The starting design is a 66-residue minibinder modelled with its first helix and first strand lying along a helical stretch of its target, a lysozyme inhibitor LprI family protein from Acidiphilium. Every structure and binding outcome here comes from computation, not experiment.

Target sequence: MGLKLGCAALVALAALPVTARAQTQLEMNQQAQADYTLADARLNAVYTRVMHDLAPSRRPLLIVAERDWITYRDAECAYRTSGSIGGSIHPLEVLTCRTELTRARARTLARSDCRQGDPACQ

Starting binder sequence: MEDLIDDFIRFVEALIKNIPPGKIVDIRLFLEDDDDGLKLRIYIDGKEREYTPEEFLKILEELEKQ

On the binder's helix, Ile5, Phe8, Ile9, Val12, Glu13 and Ile16 cover the target from Ala34 to Arg49, and Glu2 forms a salt bridge with target Arg115. On the binder's strand, Ile27 and Leu31 rest against target Thr37 and Thr48, Arg28 pairs with target Asp40, and Leu29 makes backbone hydrogen bonds to target Asn44 and Thr48. Each step mutates the running best, which begins as this design.

## Step 1: E2Q, R28T and L29Q

In the E2Q, R28T and L29Q variant, the predicted bond with the target is far weaker than in the running best. The model cannot place this binder reliably, so there are no new contacts to read. Gln2 and Thr28 lack the charges that paired with target Arg115 and Asp40, and Gln29 puts a polar side chain on a hydrogen-bonding stretch of strand. Any of these could be responsible, and none is kept.

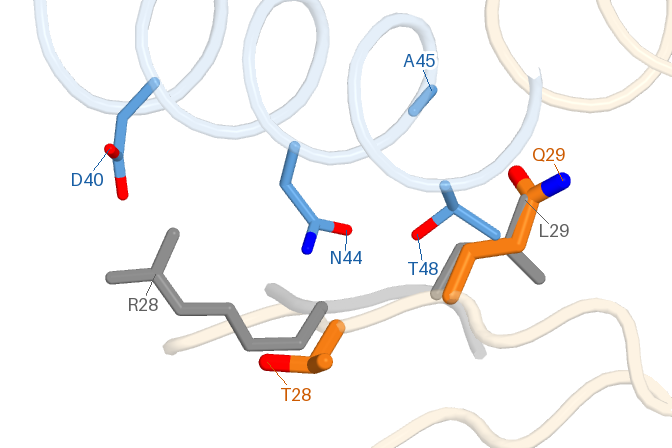
L29Q and R28T laid onto the earlier pose near target Asp40, Asn44, Ala45 and Thr48, with old side chains gray, new ones orange and target residues blue. Each close-up shows one of several predicted models, with close polar atoms joined by dashes; some don't hold up in repeat predictions, and the text doesn't count them.

## Step 2: F8L, D26E and L38R

Predicted affinity following F8L, D26E and L38R turns out much lower, and no dependable binding arrangement emerges. Leu8 replaces the ring that covered target Ala41 and Ala45. Glu26 retains a negative charge that was already close to target Asp40, and Arg38 adds a positive one where the binder's own Leu38 only grazed target His52. Their effects cannot be separated, and all are dropped.

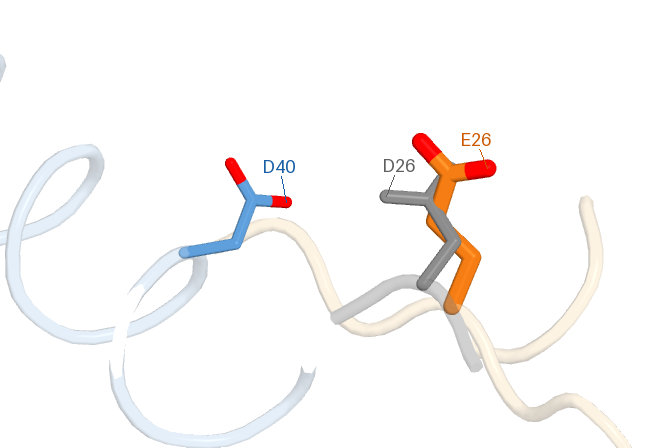
D26E laid onto the earlier pose beside target Asp40.

## Step 3: V25H

Versus the running best, the V25H variant is predicted to be about as good a binder. In the loop before the strand, binder Val25 only brushes target Gln33 and Thr37, whereas the larger His25 settles against Gln33. The position seems to have room for a polar ring, but the contact brings no clear benefit, so valine stays.

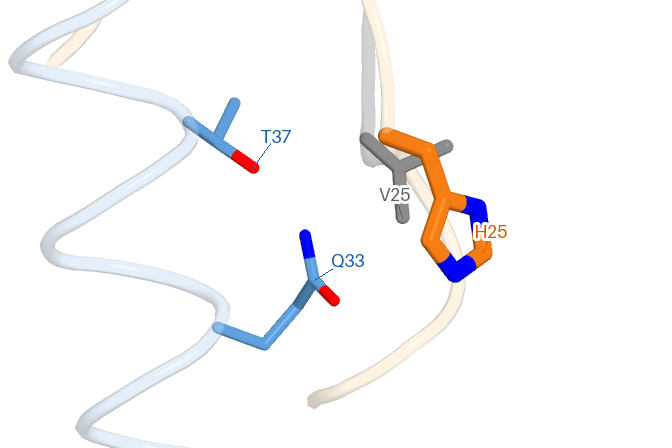
V25H beside target Gln33 and Thr37.

## Step 4: E2W and L29W

With E2W and L29W, the modelled bond with the target is far weaker than in the running best, and the binder's placement becomes uncertain. Trp2 cannot reproduce the salt bridge to target Arg115. Trp29 may be too bulky where the strand must come close enough to hydrogen-bond with target Asn44 and Thr48. Neither is tested alone, and both are discarded.

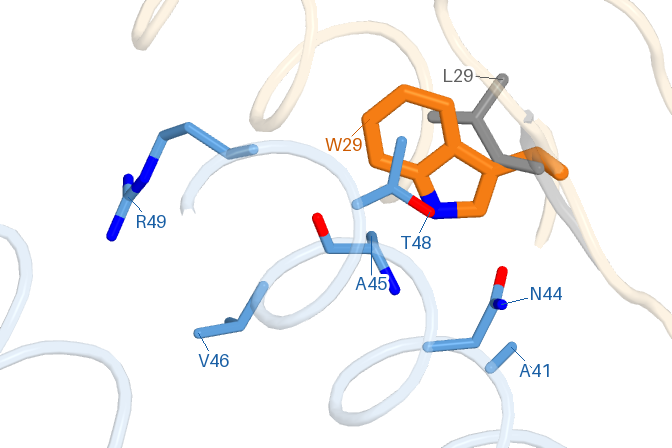
L29W laid onto the earlier pose among target Ala41, Asn44, Ala45, Val46, Thr48 and Arg49.

## Step 5: F8M

Computed affinity following F8M turns out much lower, with no trustworthy model of the complex. Binder Phe8 lies over target Ala41 and Ala45, whose small side chains leave a shallow nonpolar patch. Methionine is also hydrophobic, but its flexible chain probably covers that patch less well than a flat, rigid ring. Phe8 stays.

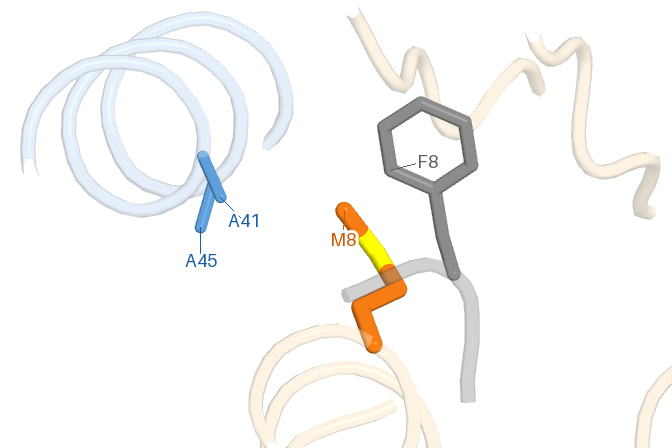
F8M beside target Ala41 and Ala45.

## Step 6: F8I

Versus the running best, the F8I variant is expected to be much the weaker binder. Again the model finds no convincing placement. Isoleucine is shorter than phenylalanine and branches next to the backbone, so it may not reach across target Ala41 and Ala45. Hydrophobicity alone appears insufficient here, and the mutation is dropped.

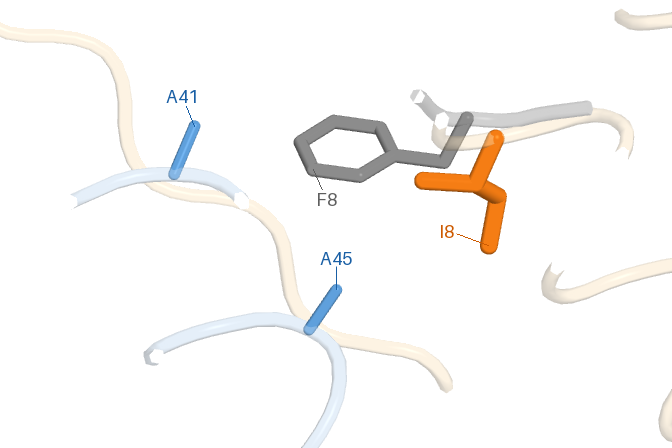
F8I laid onto the earlier pose near target Ala41 and Ala45.

## Step 7: R28N

In the R28N variant, the predicted bond with the target is far weaker than in the running best, and the complex is not reliably modelled. Binder Arg28 lies against target Asn44 and offers its positive charge to Asp40. Short, neutral asparagine cannot form that salt bridge. Because this mutation comes alone, it suggests that arginine's charge, reach or both matter, and Arg28 is retained.

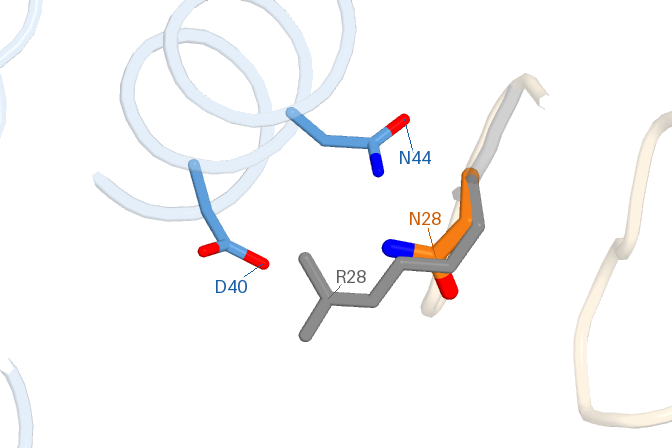
R28N laid onto the earlier pose near target Asp40 and Asn44.

## Step 8: V12F

Modelled affinity following V12F turns out much lower, and the binder has no well-defined position. Its Val12 fits against target Leu38 and Ala41, in the middle of the helix's contact face. A phenyl ring probably overfills this space and holds neighboring residues away from the target. Valine stays.

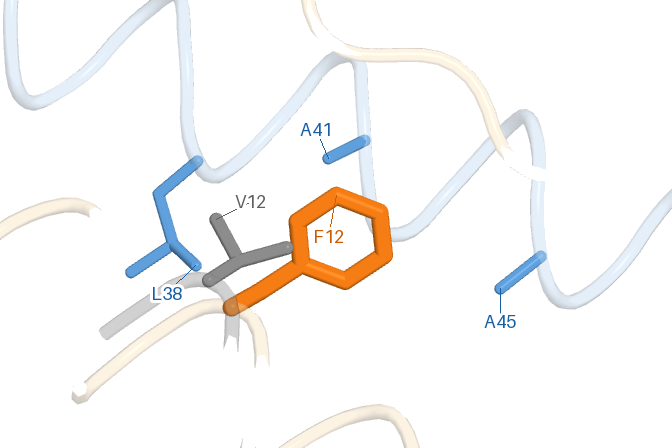
V12F laid onto the earlier pose near target Leu38, Ala41 and Ala45.

## Step 9: E2D and F30W

Versus the running best, the E2D and F30W variant is predicted to be the stronger binder. The shorter Asp2 keeps its negative charge but pairs with target Arg49 instead of Arg115. On the strand, Phe30 only skimmed target Thr48, while the larger Trp30 reaches the nonpolar Met51. Binder Ile24 also comes to rest against target Gln33. Either mutation could account for the gain, and both enter the running best.

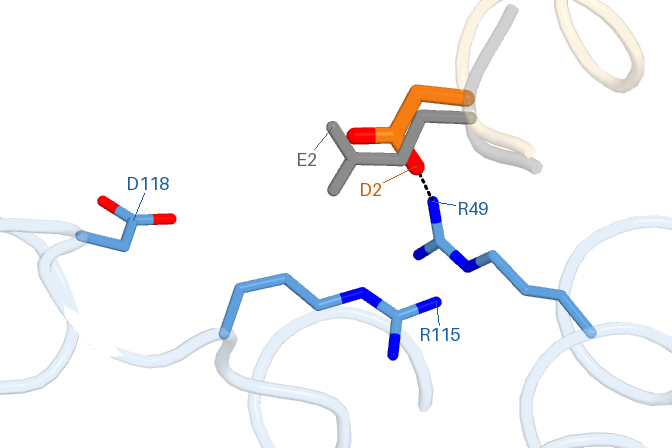
E2D with target Arg49, Arg115 and Asp118.

## Step 10: I19N

In the I19N variant, the computed bond with the target is stronger than in the running best. Neither Ile19 nor Asn19 keeps in contact with the target, so the effect is probably indirect: asparagine may favor a different shape for the binder's loop.

Further along that loop, Gly22 gains a backbone-to-backbone hydrogen bond with target Gln30, Ile24 gains a backbone hydrogen bond to target Thr37, and Val25 takes over from Ile24 against target Gln33. Binder Phe8 loses contact with target Ala41 in this model. Asn19 is carried forward.

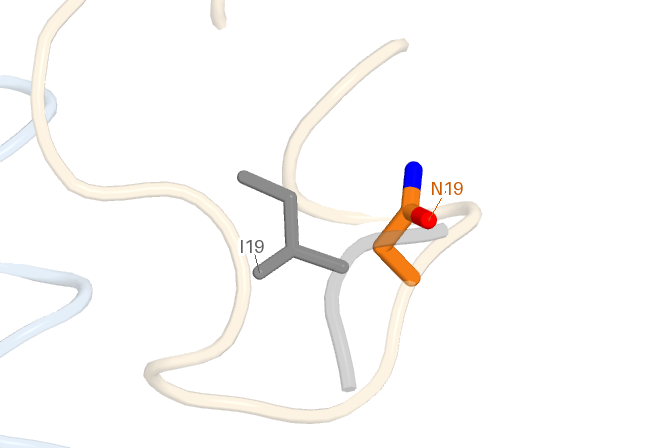
I19N, with no target residue near enough to be drawn.

## Step 11: I5Y, D26S and T52S

Predicted affinity following I5Y, D26S and T52S turns out higher. Ile5 lay against target Ala45 and Arg49, whereas Tyr5 brings its broad ring to Thr48 and Arg49. Neutral Ser26 only lightly meets target Thr37 and Asp40, but it removes a negative charge beside Asp40. That may help binder Arg28, whose salt bridge to Asp40 is re-established here.

Binder position 52 has no lasting target contact as threonine or serine, and binder Met1 and Asp2 both let go of target Arg49. No mutation can be credited individually, and all three join the running best.

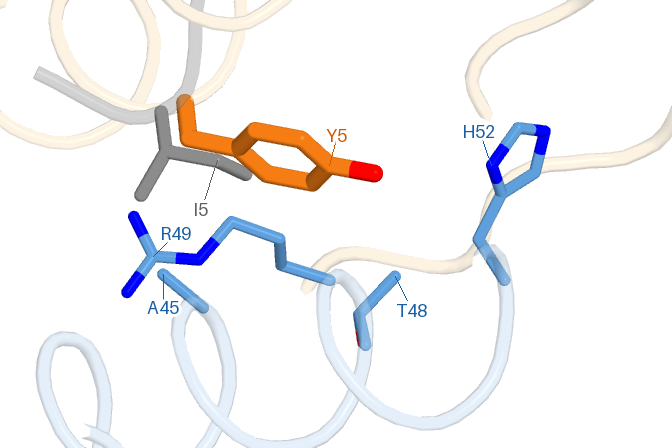
I5Y among target Ala45, Thr48, Arg49 and His52.

## Step 12: F8E

Versus the running best, the F8E variant is expected to bind far more weakly. Glu8 forms a salt bridge with target Arg49 but gives up the ring's contact with Ala41 and Ala45. Binder Tyr5 moves from target Thr48 to Val46, Leu31 meets target Arg49, and Leu29 loses its backbone hydrogen bond to target Thr48. A new charge pair apparently cannot repay the lost nonpolar cover and the disturbed strand, so Phe8 stays.

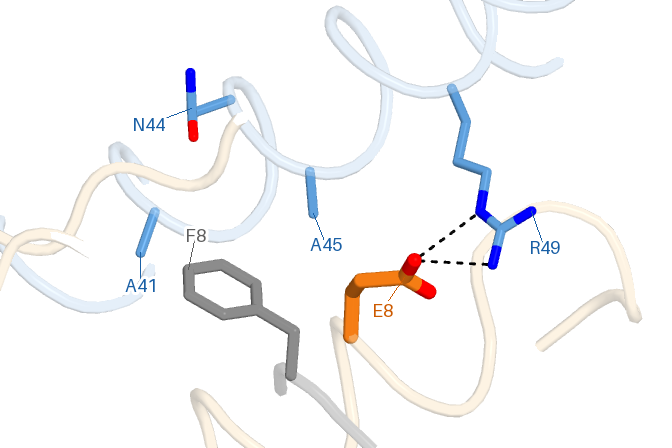
F8E among target Ala41, Asn44, Ala45 and Arg49.

## Step 13: F8M and R28Q

With F8M and R28Q, the predicted bond with the target is far weaker than in the running best. Met8 sits against target Thr48 rather than the alanine patch, and neutral Gln28 loses the salt bridge to target Asp40, only grazing Asn44. Binder Tyr5 trades target Thr48 for Ala45 and Val46, Ile27 meets target Ala41, and Glu13 leaves target Leu38. Single mutations at both positions have already fared poorly, so both may contribute. Neither is kept.

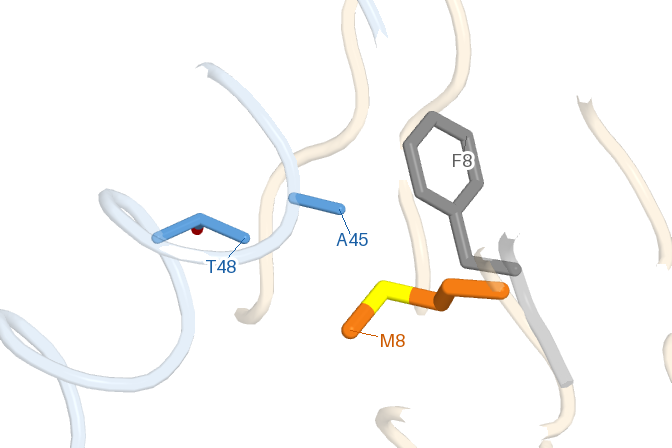
F8M near target Ala45 and Thr48, with the old binder laid onto the new pose.

## Step 14: I24T, L29T and D33Y

Computed affinity following I24T, L29T and D33Y turns out much lower. The binder sits differently, and hydrogen bonds disappear at each mutated position: from 24 to target Thr37, from 29 to Asn44 and Thr48, and from 33 to His52. The new residues make only glancing contacts.

Binder Lys23 and Ile27 find backbone hydrogen bonds to target Gln30 and Thr37, and Ile9 meets target Ala41, but the loop's Pro21, Gly22 and Val25 lose their hold. Threonine retains the same backbone groups, so the losses at 24 and 29 probably reflect displacement. Which mutation causes it is unclear, and all are dropped.

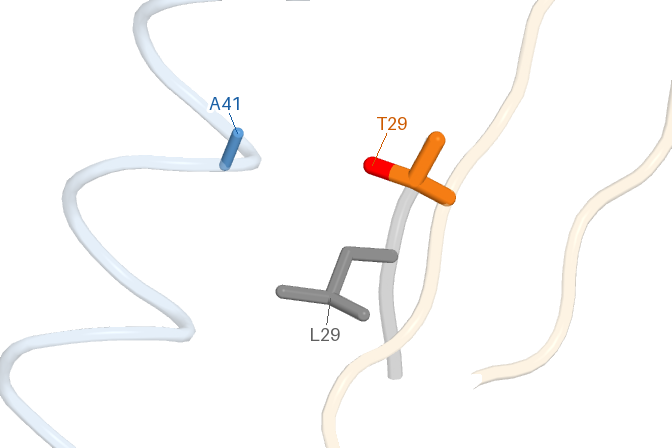
L29T near target Ala41, with the old binder laid onto the new pose.

## Step 15: I16R

Versus the running best, the I16R variant is predicted to be a far weaker binder, with no reliable placement on the target. Binder Ile16 nestles against target Thr37 and Leu38. Arginine brings a long, charged side chain to this largely nonpolar spot, where shedding its surrounding water would probably be costly. Ile16 stays.

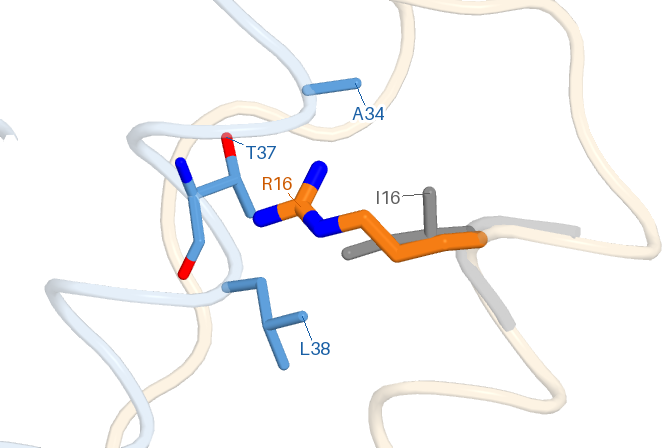
I16R laid onto the earlier pose near target Ala34, Thr37 and Leu38.

## Step 16: F8L

In the F8L variant, the modelled bond with the target is far weaker than in the running best. Where phenylalanine covered target Ala41 and Ala45, Leu8 merely brushes Ala45. Binder Tyr5 slides from target Thr48 to Ala45 and Val46, and Ile27 meets target Ala41, as though neighbors were filling the gap. Meanwhile, binder Glu13 and Val25 lose target Leu38 and Gln33. The ring's breadth again seems important, and Phe8 is retained.

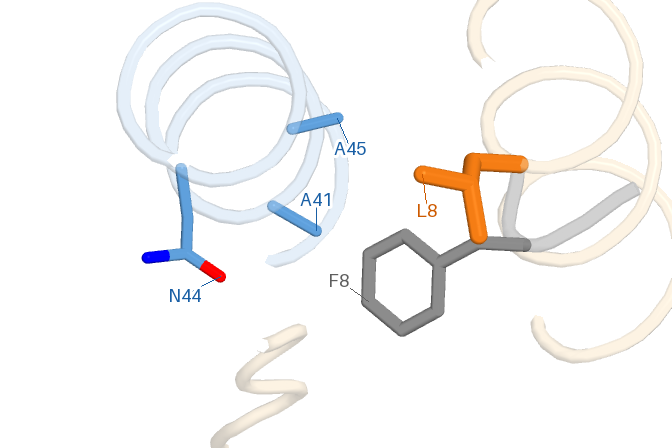
F8L beside target Ala41, Asn44 and Ala45.

## Step 17: I24M

Predicted affinity following I24M turns out much lower, and the model cannot settle on a bound arrangement. Binder Ile24 hydrogen-bonds to target Thr37 through its backbone, which methionine could also do, so the contacts do not explain the result. Isoleucine's branched, hydrophobic side chain may help shape the loop. The mutation is discarded.

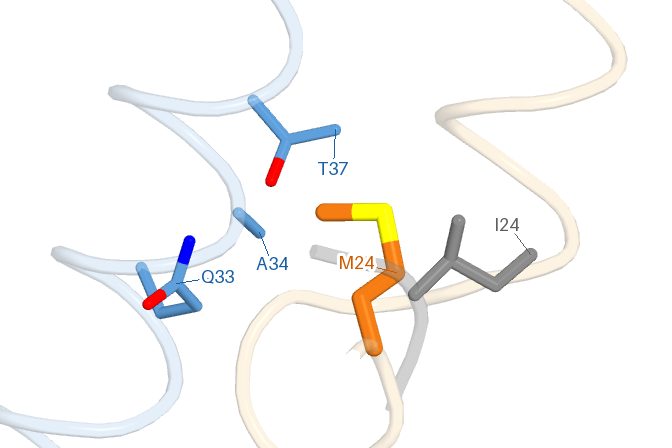
I24M laid onto the earlier pose near target Gln33, Ala34 and Thr37.

## What the predictions favor

The best design overall comes from step 11 and carries E2D, I5Y, I19N, D26S, F30W and T52S. It is predicted to bind far better than the starting design, with a confidently modelled interface.

Final binder sequence: MDDLYDDFIRFVEALIKNNPPGKIVSIRLWLEDDDDGLKLRIYIDGKEREYSPEEFLKILEELEKQ

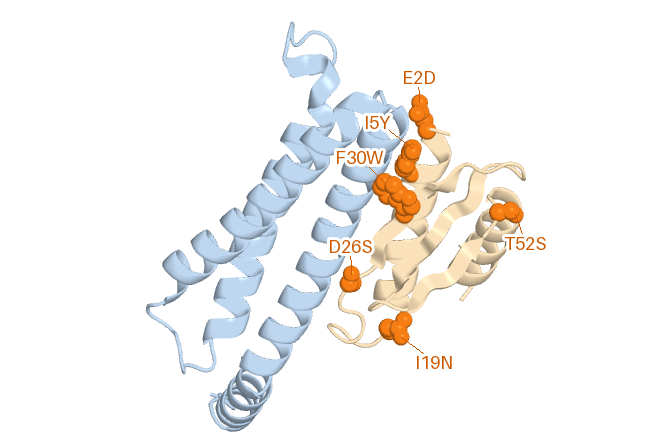
The whole final complex, with the target pale blue, the binder pale orange and side chains that differ from the start as orange spheres.

The predictions favor a well-fitted nonpolar face on the binder's helix: an aromatic ring at 8 over target Ala41 and Ala45, a compact valine at 12 against Leu38 and Ala41, and isoleucine at 16 against Thr37 and Leu38. Binder Tyr5 and Ile9 extend this face, and Glu13 forms a salt bridge with target Arg42.

Alongside it, they favor a long, positive side chain at binder position 28 for target Asp40, and a loop and strand that can hydrogen-bond along the target: Gly22 to Gln30, Ile24 and Val25 to Thr37, Leu29 to Asn44 and Thr48, and Asp33 to His52. Asn19 appears to help the loop indirectly. Asp2, Tyr5, Ser26, Trp30 and Ser52 are supported only in combination.

The models argue against smaller, more flexible or charged replacements for binder Phe8, a bulky ring at 12, a positive charge at 16, a short or neutral residue at 28, and assuming that Ile24 is freely replaceable because its hydrogen bond uses the backbone.